# Mutations at the interface between a nanobody and ApaG

## Target and site

The target was the protein ApaG from Bdellovibrio bacteriovorus. The site lay mostly on its β-strands, with contributions from loops and a helix, and offered a mix of nonpolar side chains, charged groups and accessible backbone.

Target sequence: MQKTSIPDFQITAKVVYVPSESRPDEGYHFFAYKITITNTGSTPAQLMSRHWVITDALGKKEEVRGPGVVGLQPKIQPGQTFEYDSACPLTTSTGSMVGRYFFVGESGESFSVEVPEFYLIAPLALH

Starting binder, a nanobody (VHH) of 121 residues: EVQLLESGGGLVQPGGSLRLSCAASGFTFGATMMSWVRQAPGKGPEWVSGIYNIRGTPYYADSVKGRFTISRDNSKNTLYLQMNSLRAEDTAVYYCARGRLYAGSLTLDYRGQGTLVTVSS

Computed backbone of the complex, before any changes:
Amino acid sequence: MQKTSIPDFQITAKVVYVPSESRPDEGYHFFAYKITITNTGSTPAQLMSRHWVITDALGKKEEVRGPGVVGLQPKIQPGQTFEYDSACPLTTSTGSMVGRYFFVGESGESFSVEVPEFYLIAPLALH
Amino acid sequence: EVQLLESGGGLVQPGGSLRLSCAASGFTFGATMMSWVRQAPGKGPEWVSGIYNIRGTPYYADSVKGRFTISRDNSKNTLYLQMNSLRAEDTAVYYCARGRLYAGSLTLDYRGQGTLVTVSS
């Protein structure tokens, strides 16, 4: 059972395929993405760690766990937005990511926020 | 071969400013995340700031927020660190580092030889 404070964070992902950094004929597809994390709740929380499950078009899964994001563990105040950029190269031209951020709240309580699955899709008309 | 050459270090009084430069060659500069890492005498390395070259978003350690500004010029393959309001605890060798981003991880796979910044009271 999830806590009633689950809607306290809004998380979105914006993905871009980067053709100049990709080599499709060699099975290298470079995706850049920006994560936006907004505290819609009433108390601050600190992002402590993350977990990603990355799935390619062949169904191969890879998991990534680590502290923070890009070397940071931001404390996000009510109404505050934190953004960061990262990348996910794939050996297939499509795939997906689904993940979770782990937070510590003001009182020291641990909780997590799911990032709904988002897709990494190279444009079909690459030329 | 990857080469990173830092410059702009020196001796400065507290409250002063310095601008560090890092000339990069031997790789595609625009496809990487570039960072500044510093190492004070007798201490381990400390990540200071980074900038993602595709989108240009800067990131800072809490210890330097509001005082340091990272920037890049992709046409010159050069990374900069503007350091203002310097303090004695900013004394360190500053390294330019190349990084890879993967699913929120940052891995620094090459760094230069560094430039010394001394802030003397």
């Amino acid at each position: 059972m999830q806590k009633t404070s689950i809607p306290d964070f809004q998380i979105t992902a914006k993905v871009v395929y980067v053709p100049s950094e990709s080599r499709p004929d060699e099975g290298y597809h470079f995706f850049a993405y920006k994560i936006t994390i907004t505290n819609t709740g009433s108390t601050p929380a600190q992002l402590m760690s993350r977990h990603w499950v990355i799935t390619d078009a062949l169904g191969k899964k890879e998991e990534v766990r680590g502290p923070g994001v890009v070397g940071l563990q931001p404390k996000i105040q009510p109404g505050q937005t934190f953004e960061y950029d990262s990348a996910c190269p794939l050996t297939t031209s499509t795939g997906s990511m689904v993940g979770r951020y782990f937070f510590v709240g003001e009182s020291g309580e641990s909780f997590s926020v799911e990032v709904p699955e988002f897709y990494l899709i190279a444009p079909l008309a690459l030329h | 071969e990857v080469q990173l050459l830092e410059s702009g270090g020196g001796l400065v009084q507290p409250g002063g400013s310095l601008r560090l430069s890092c000339a990069a060659s031997g790789f595609t500069f625009g496809a990487t995340m570039m960072s500044w890492v510093r190492q004070a005498p007798g201490k381990g390395p400390e990540w200071v700031s980074g900038i993602y070259n595709i989108r240009g978003t800067p990131y800072y350690a809490d210890s330097v927020k509001g005082r340091f500004t990272i920037s890049r010029d992709n046409s010159k393959n050069t990374l900069y660190l503007q350091m203002n309001s310097l303090r004695a605890e900013d004394t360190a060798v500053y390294y330019c580092a190349r990084g890879r981003l993967y699913a929120g991880s940052l891995t620094l796979d090459y760094r230069g030889q560094g430039t010394l910044v001394t802030v003397s009271s």

All structures and outcomes described here were computed, and none was measured in an experiment. Residues are numbered sequentially along each chain, without an antibody numbering scheme, and all mutations were in the binder.

In the starting model, binder CDR1 lay against target E21, CDR2 covered the region around target K34 and D85, and CDR3 reached target R50, W52, V70 and the strand from S86 to P89. Each variant was built on the running best, initially the starting design, and compared with it.

## CDR2 and CDR3 along the target strands

Predicted affinity for the target fell sharply after Y52R+G104Y, with the starting design as reference. Binder Y52 had rested against target D85, while the backbone of binder G104 had formed hydrogen bonds with target Y33, S86 and V70. The variant could not be placed on the target reliably. A tyrosine may not fit where glycine brought the main chain so close, but the loss could not be assigned to either mutation alone.

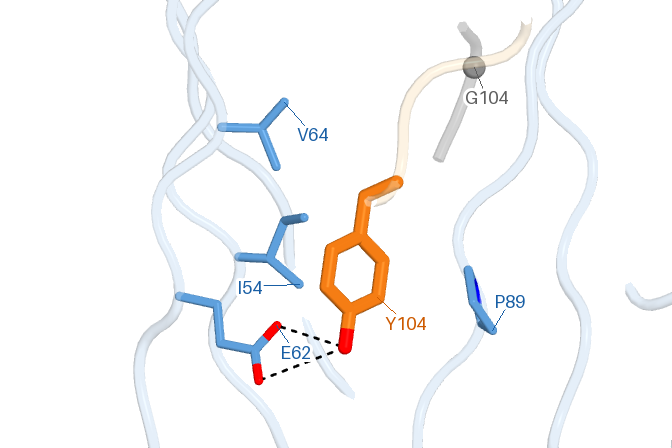
G104Y is shown near target I54, E62, V64 and P89, with the old binder laid onto the new pose, the old side chain in gray, the new one in orange and target residues in blue. The close-ups each come from a single predicted structure, whose polar contacts are dashed; a bond that most other predictions lack is treated as absent in the text.

Checked in silico, I54L looked like a wash and was not kept. Binder I54 had touched target F30, whereas the leucine found no lasting partner. Binder R55 and T57 lost their polar links to target D85, while binder T28 gained hydrogen bonds to target E21 and binder A31 moved from target E21 to A32. These changes may have offset one another.

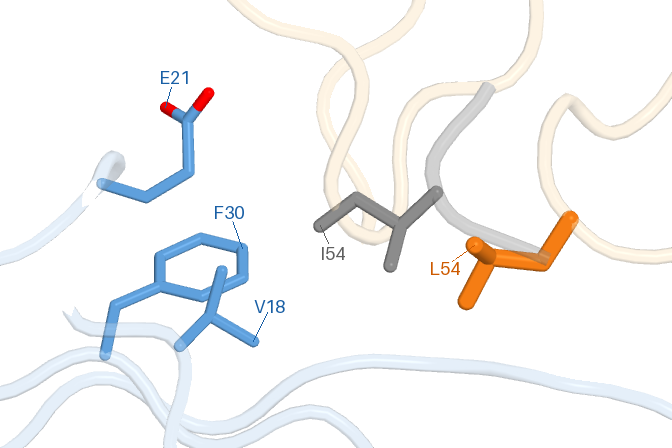
I54L is shown with target V18, E21 and F30.

Against the target, the R55Y+A103M variant was predicted to perform on par with the running best, which stayed unchanged. Binder Y55 gave up the arginine's salt bridge to target D85 and lay against target Y33, K34 and D85. Binder M103 reached beyond the alanine's partners, target W52 and V64, to I54, C88 and M97, but binder Y102 lost contact with target I54 and V64. The methionine thus appeared to fit partly at its neighbor's expense, although the separate effects of the mutations were unresolved.

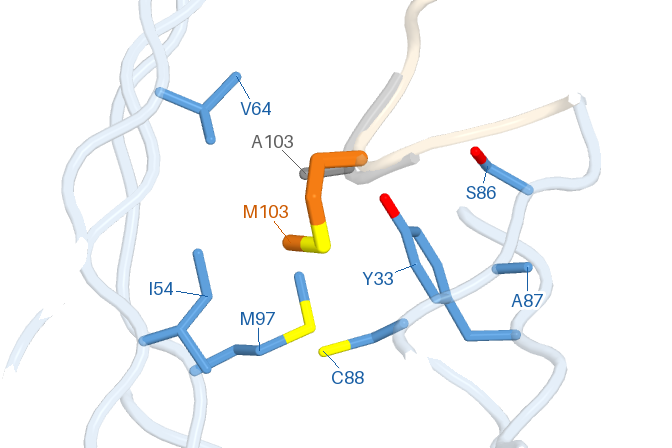
A103M is shown with target Y33, I54, V64, S86, A87, C88 and M97.

Y102G was evaluated for its effect on binding, and the prediction was strongly unfavorable. Binder Y102 had nestled among target I54, E62, V64, C88 and P89 and formed a hydrogen bond with E62. With glycine there, no dependable binding geometry emerged. Tyrosine probably suited this patch because its ring covered nonpolar surface while its hydroxyl could pair with the carboxylate.

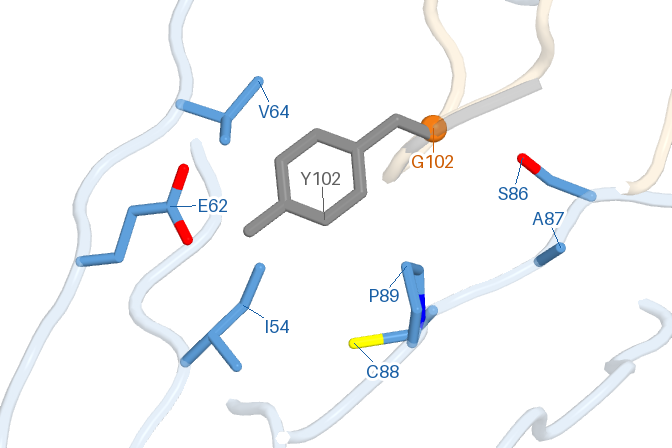
Y102G is shown with target I54, E62, V64, S86, A87, C88 and P89.

For this binder, A103Y+G104L was expected to hinder binding severely. Binder A103 and G104 had paired backbone to backbone with target A87 and V70, respectively, and the variant's position on the target was uncertain. Such hydrogen bonds require a close approach, which bulky side chains at both positions plausibly prevented.

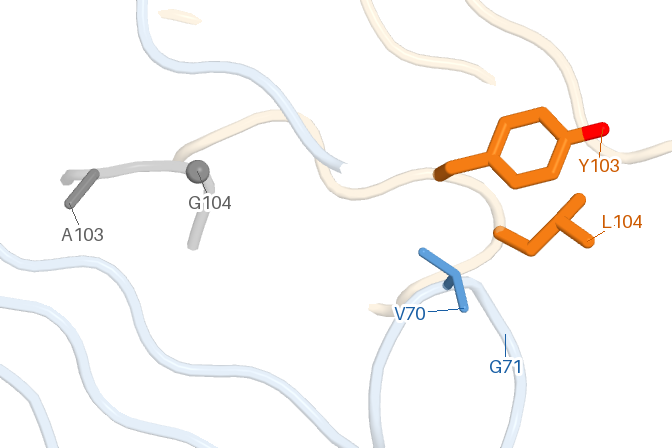
A103Y+G104L is shown near target V70 and G71, with the old binder superposed on the new pose.

The R55K variant had a computed affinity similar to that of the running best and was not retained. Binder K55 still touched target K34 but lacked the salt bridge to target D85, and its positive charge lay near both K14 and K34 of the target. Nearby, binder Y52 shifted from target D85 to V70, and binder I54 from target F30 to D85. The tie suggested that the salt bridge had been worth little beside a like charge, or that the rearrangement made up for it.

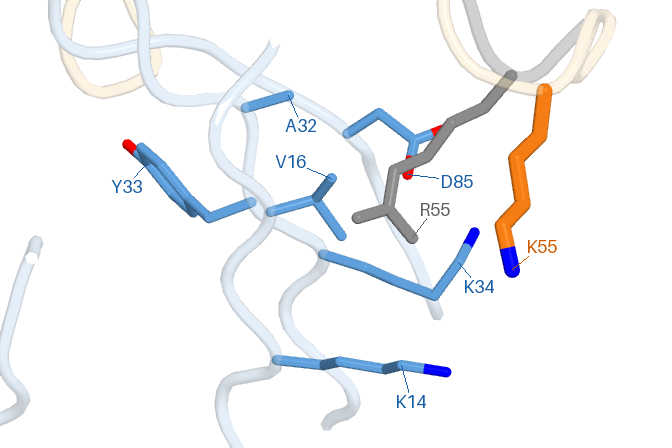
R55K is shown with target K14, V16, A32, Y33, K34 and D85.

Modelled affinity increased after R55F, and this variant became the running best. Where the arginine had engaged target K34 and D85, the phenylalanine also lay against target K14, V16, A32 and Y33. The salt bridge disappeared, as did the contact between binder I54 and target F30. A neutral ring probably suited this surface because it could cover valine, alanine and the aliphatic parts of the lysines without charge repulsion.

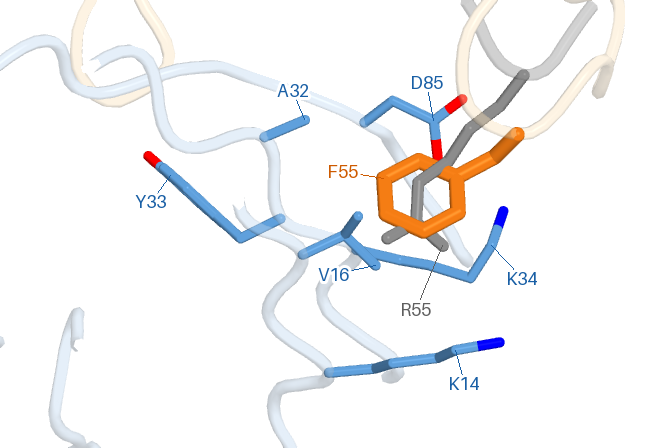
R55F is shown with target K14, V16, A32, Y33, K34 and D85.

In silico, F55D looked like a downgrade. The aspartate replaced the ring's broad packing with a salt bridge to target K34, but sat near the like charges of target E83 and D85. Binder Y59 also lost its hydrogen bond to the target D85 backbone, and new bonds from binder T28 and Y52 evidently did not compensate. On this mixed surface, a charge of either sign at position 55 appeared to meet a repelling neighbor.

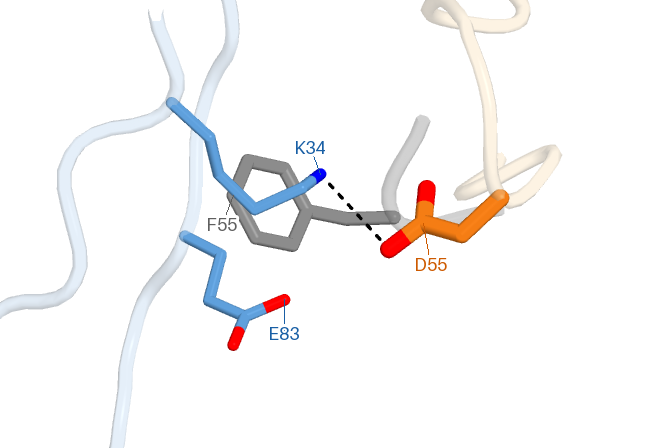
F55D is shown near target K34 and E83, with the old binder laid onto the new pose.

The A103E+G104Q variant was predicted to perform far worse than the running best. The backbone of binder A103 and G104 had bonded to target Y33, R50, W52, V70, S86 and A87, and no trustworthy complex was obtained after their replacement. Long polar side chains thus fared much as the bulky pair had. Loss of G104 was a plausible common cause, although it was not isolated.

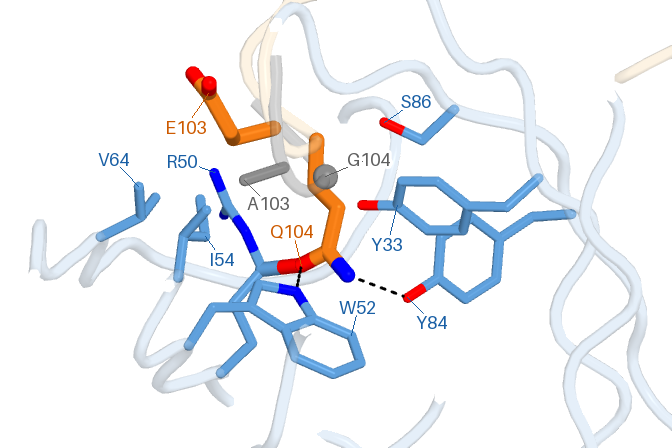
A103E+G104Q is shown with target Y33, R50, W52, I54, V64, Y84 and S86.

## Contacts across the three CDRs

When A31S+F55R was evaluated for binding, the computed call was unfavorable. Binder S31 kept the alanine's contact with target E21 and added a hydrogen bond to it. Binder R55 lost the ring's packing and sat near the positive charge of target K34 without recovering its earlier salt bridge. This agreed with the preference already seen for phenylalanine, but the serine could also have contributed.

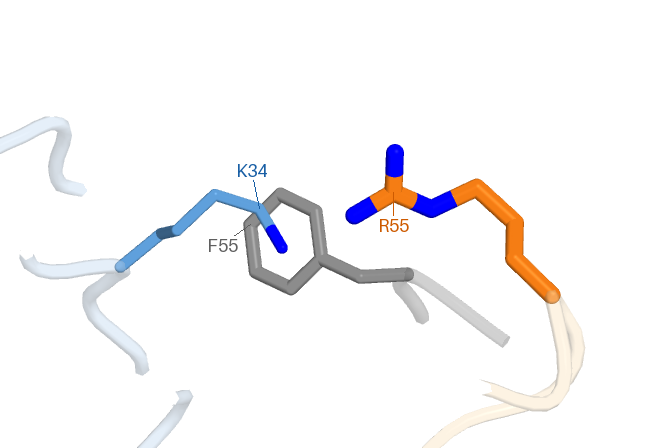
F55R is shown near target K34, with the old binder superposed on the new pose.

A103G was predicted to help binding and was carried forward together with R55F. Removing the methyl group ended the packing against target W52 and V64, yet binder G103 kept backbone hydrogen bonds to target R50, S86 and A87. Elsewhere, binder A31 gained contact with target F30. The contacts did not clearly explain the improvement; glycine's conformational freedom may have let CDR3 make its backbone bonds with less strain.

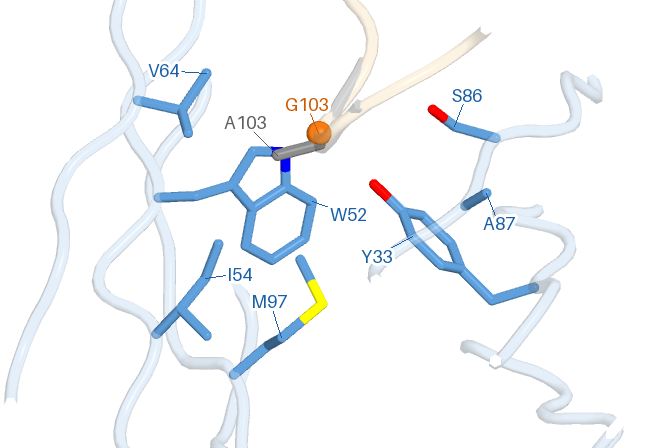
A103G is shown with target Y33, W52, I54, V64, S86, A87 and M97.

For the F55L+S105I variant, expected affinity was far lower than for the running best. Binder F55 had covered target V16, A32, Y33 and D85, and binder S105 had formed a hydrogen bond with target R50. The variant gave no reliable arrangement to examine. Leucine offers less flat surface than phenylalanine and isoleucine lacks serine's hydroxyl, so either mutation or both could have been responsible.

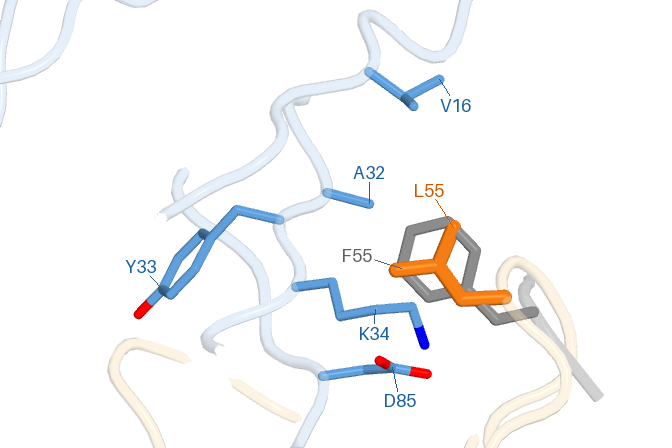
F55L is shown with target V16, A32, Y33, K34 and D85.

## CDR1 and CDR2 beside the acidic residues

Computed affinity decreased after G30L, relative to the running best. Binder G30 had only grazed target E21, and the leucine did no more than brush target S20. Binder T28 and W47 gained contact with target E21 and L72, respectively, while binder Y59 lost a hydrogen bond to target D85. That distant loss may have mattered, but the local contacts offered little explanation.

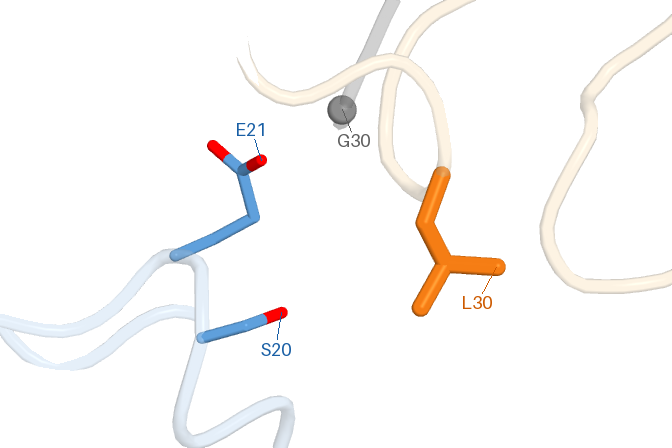
G30L is shown with target S20 and E21.

Checked by computation, A31Y looked like a large downgrade. Binder A31 had fitted against target E21 and F30. The tyrosine touched target V18, S20 and E21 and made a backbone hydrogen bond to E21, but binder F55 lost target V16 and A32, and binder Y52 lost target D85. The larger residue seemed to gain its contacts by unseating CDR2.

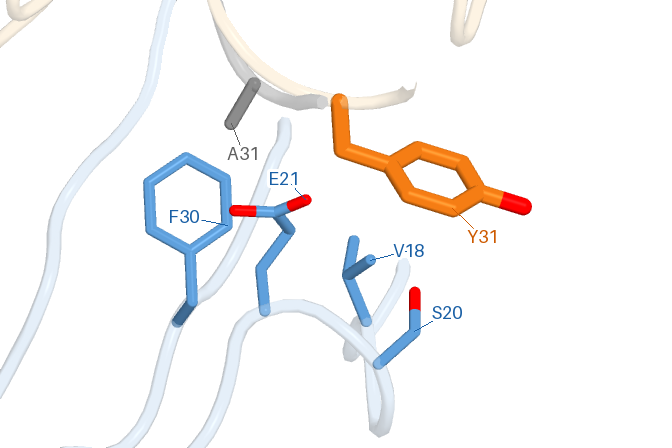
A31Y is shown with target V18, S20, E21 and F30.

Against the target, the A31S variant was predicted to perform worse than the running best. The serine formed a hydrogen bond with target E21 but no longer touched target F30, and binder Y59 lost contact with target V70. A small nonpolar contact was apparently worth more here than a hydrogen bond to a carboxylate that water could also satisfy.

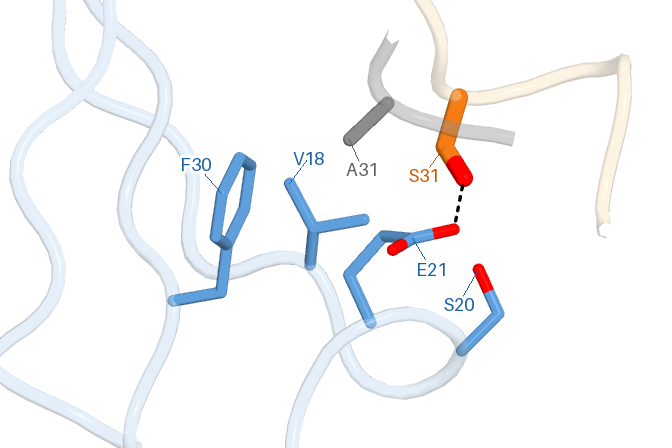
A31S is shown with target V18, S20, E21 and F30.

F29S+T57R was evaluated for binding, and the slightly favorable prediction made it the running best. Neither residue at binder position 29 held a persistent target contact. At binder position 57, the threonine's hydrogen bond to target D85 gave way to packing and salt bridges with target E83 and D85, and binder L101 gained contact with target V70. The arginine's reach to the acidic pair offered a likely explanation, perhaps tempered by nearby target K34, but neither mutation was tested alone.

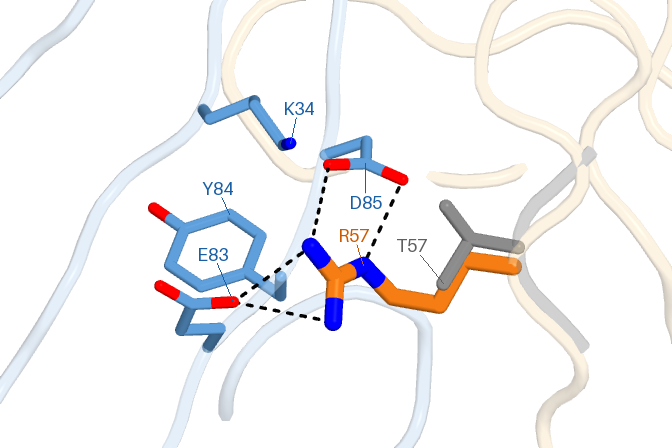
T57R is shown with target K34, E83, Y84 and D85.

For this binder, G30Y was expected to help binding slightly, and it was kept. Where the glycine had scarcely reached target E21, binder Y30 formed a backbone hydrogen bond to it. Binder S29 also bonded to that glutamate, while binder I54 lost contact with target V18. The ring showed no packing against the target, so it may have acted by repositioning CDR1. Because G30L had been tested before F29S+T57R, the contrast between leucine and tyrosine could partly reflect their backgrounds.

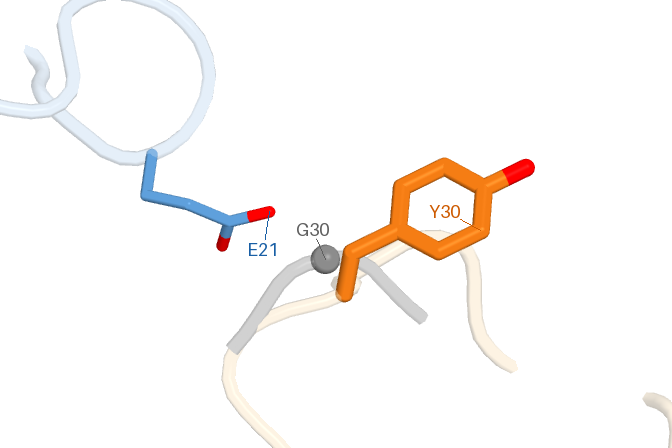
G30Y is shown with target E21.

## The whole interface

The best design overall carried F29S+G30Y+R55F+T57R+A103G. It was predicted to bind far better than the starting design, and its interface was modelled with confidence.

Final binder sequence: EVQLLESGGGLVQPGGSLRLSCAASGFTSYATMMSWVRQAPGKGPEWVSGIYNIFGRPYYADSVKGRFTISRDNSKNTLYLQMNSLRAEDTAVYYCARGRLYGGSLTLDYRGQGTLVTVSS

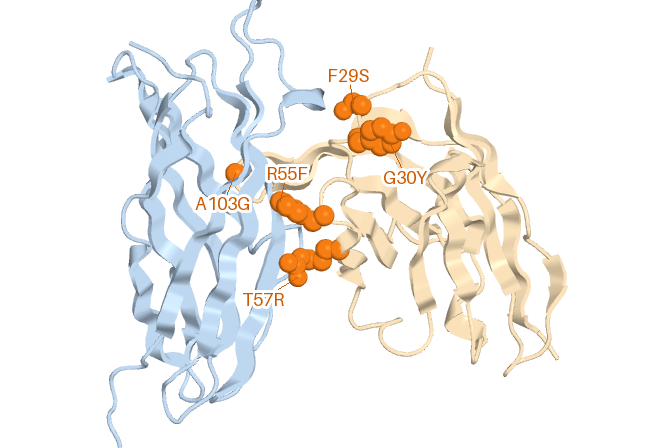
The whole final complex is shown with the target in pale blue, the binder in pale orange and the side chains that differ from the start as orange spheres.

The predictions favored a binder whose CDR3 lay close against the target. This meant a tyrosine at 102 to cover the patch around target V64 and P89 and bond to E62, and glycines at 103 and 104 whose backbones paired with target A87 and V70. Binder S105 added a hydrogen bond to target R50. Methionine at 103 was tolerated alongside R55Y, but every variant that replaced Y102, G104 or S105 fared far worse, although only Y102 was changed alone.

In CDR2, the predictions favored a neutral phenylalanine ring at 55 over target V16, A32 and K34. Arginine at 57, within reach of target E83 and D85, was modestly favored together with serine at 29. In CDR1, they favored alanine at 31 and, slightly, tyrosine at 30, with the loop hydrogen-bonded to target E21. They argued against charge at binder position 55, a bulky or polar residue at 31, leucine at 30 in the background tested, loss of the ring at 102 and, probably, a large side chain at 104.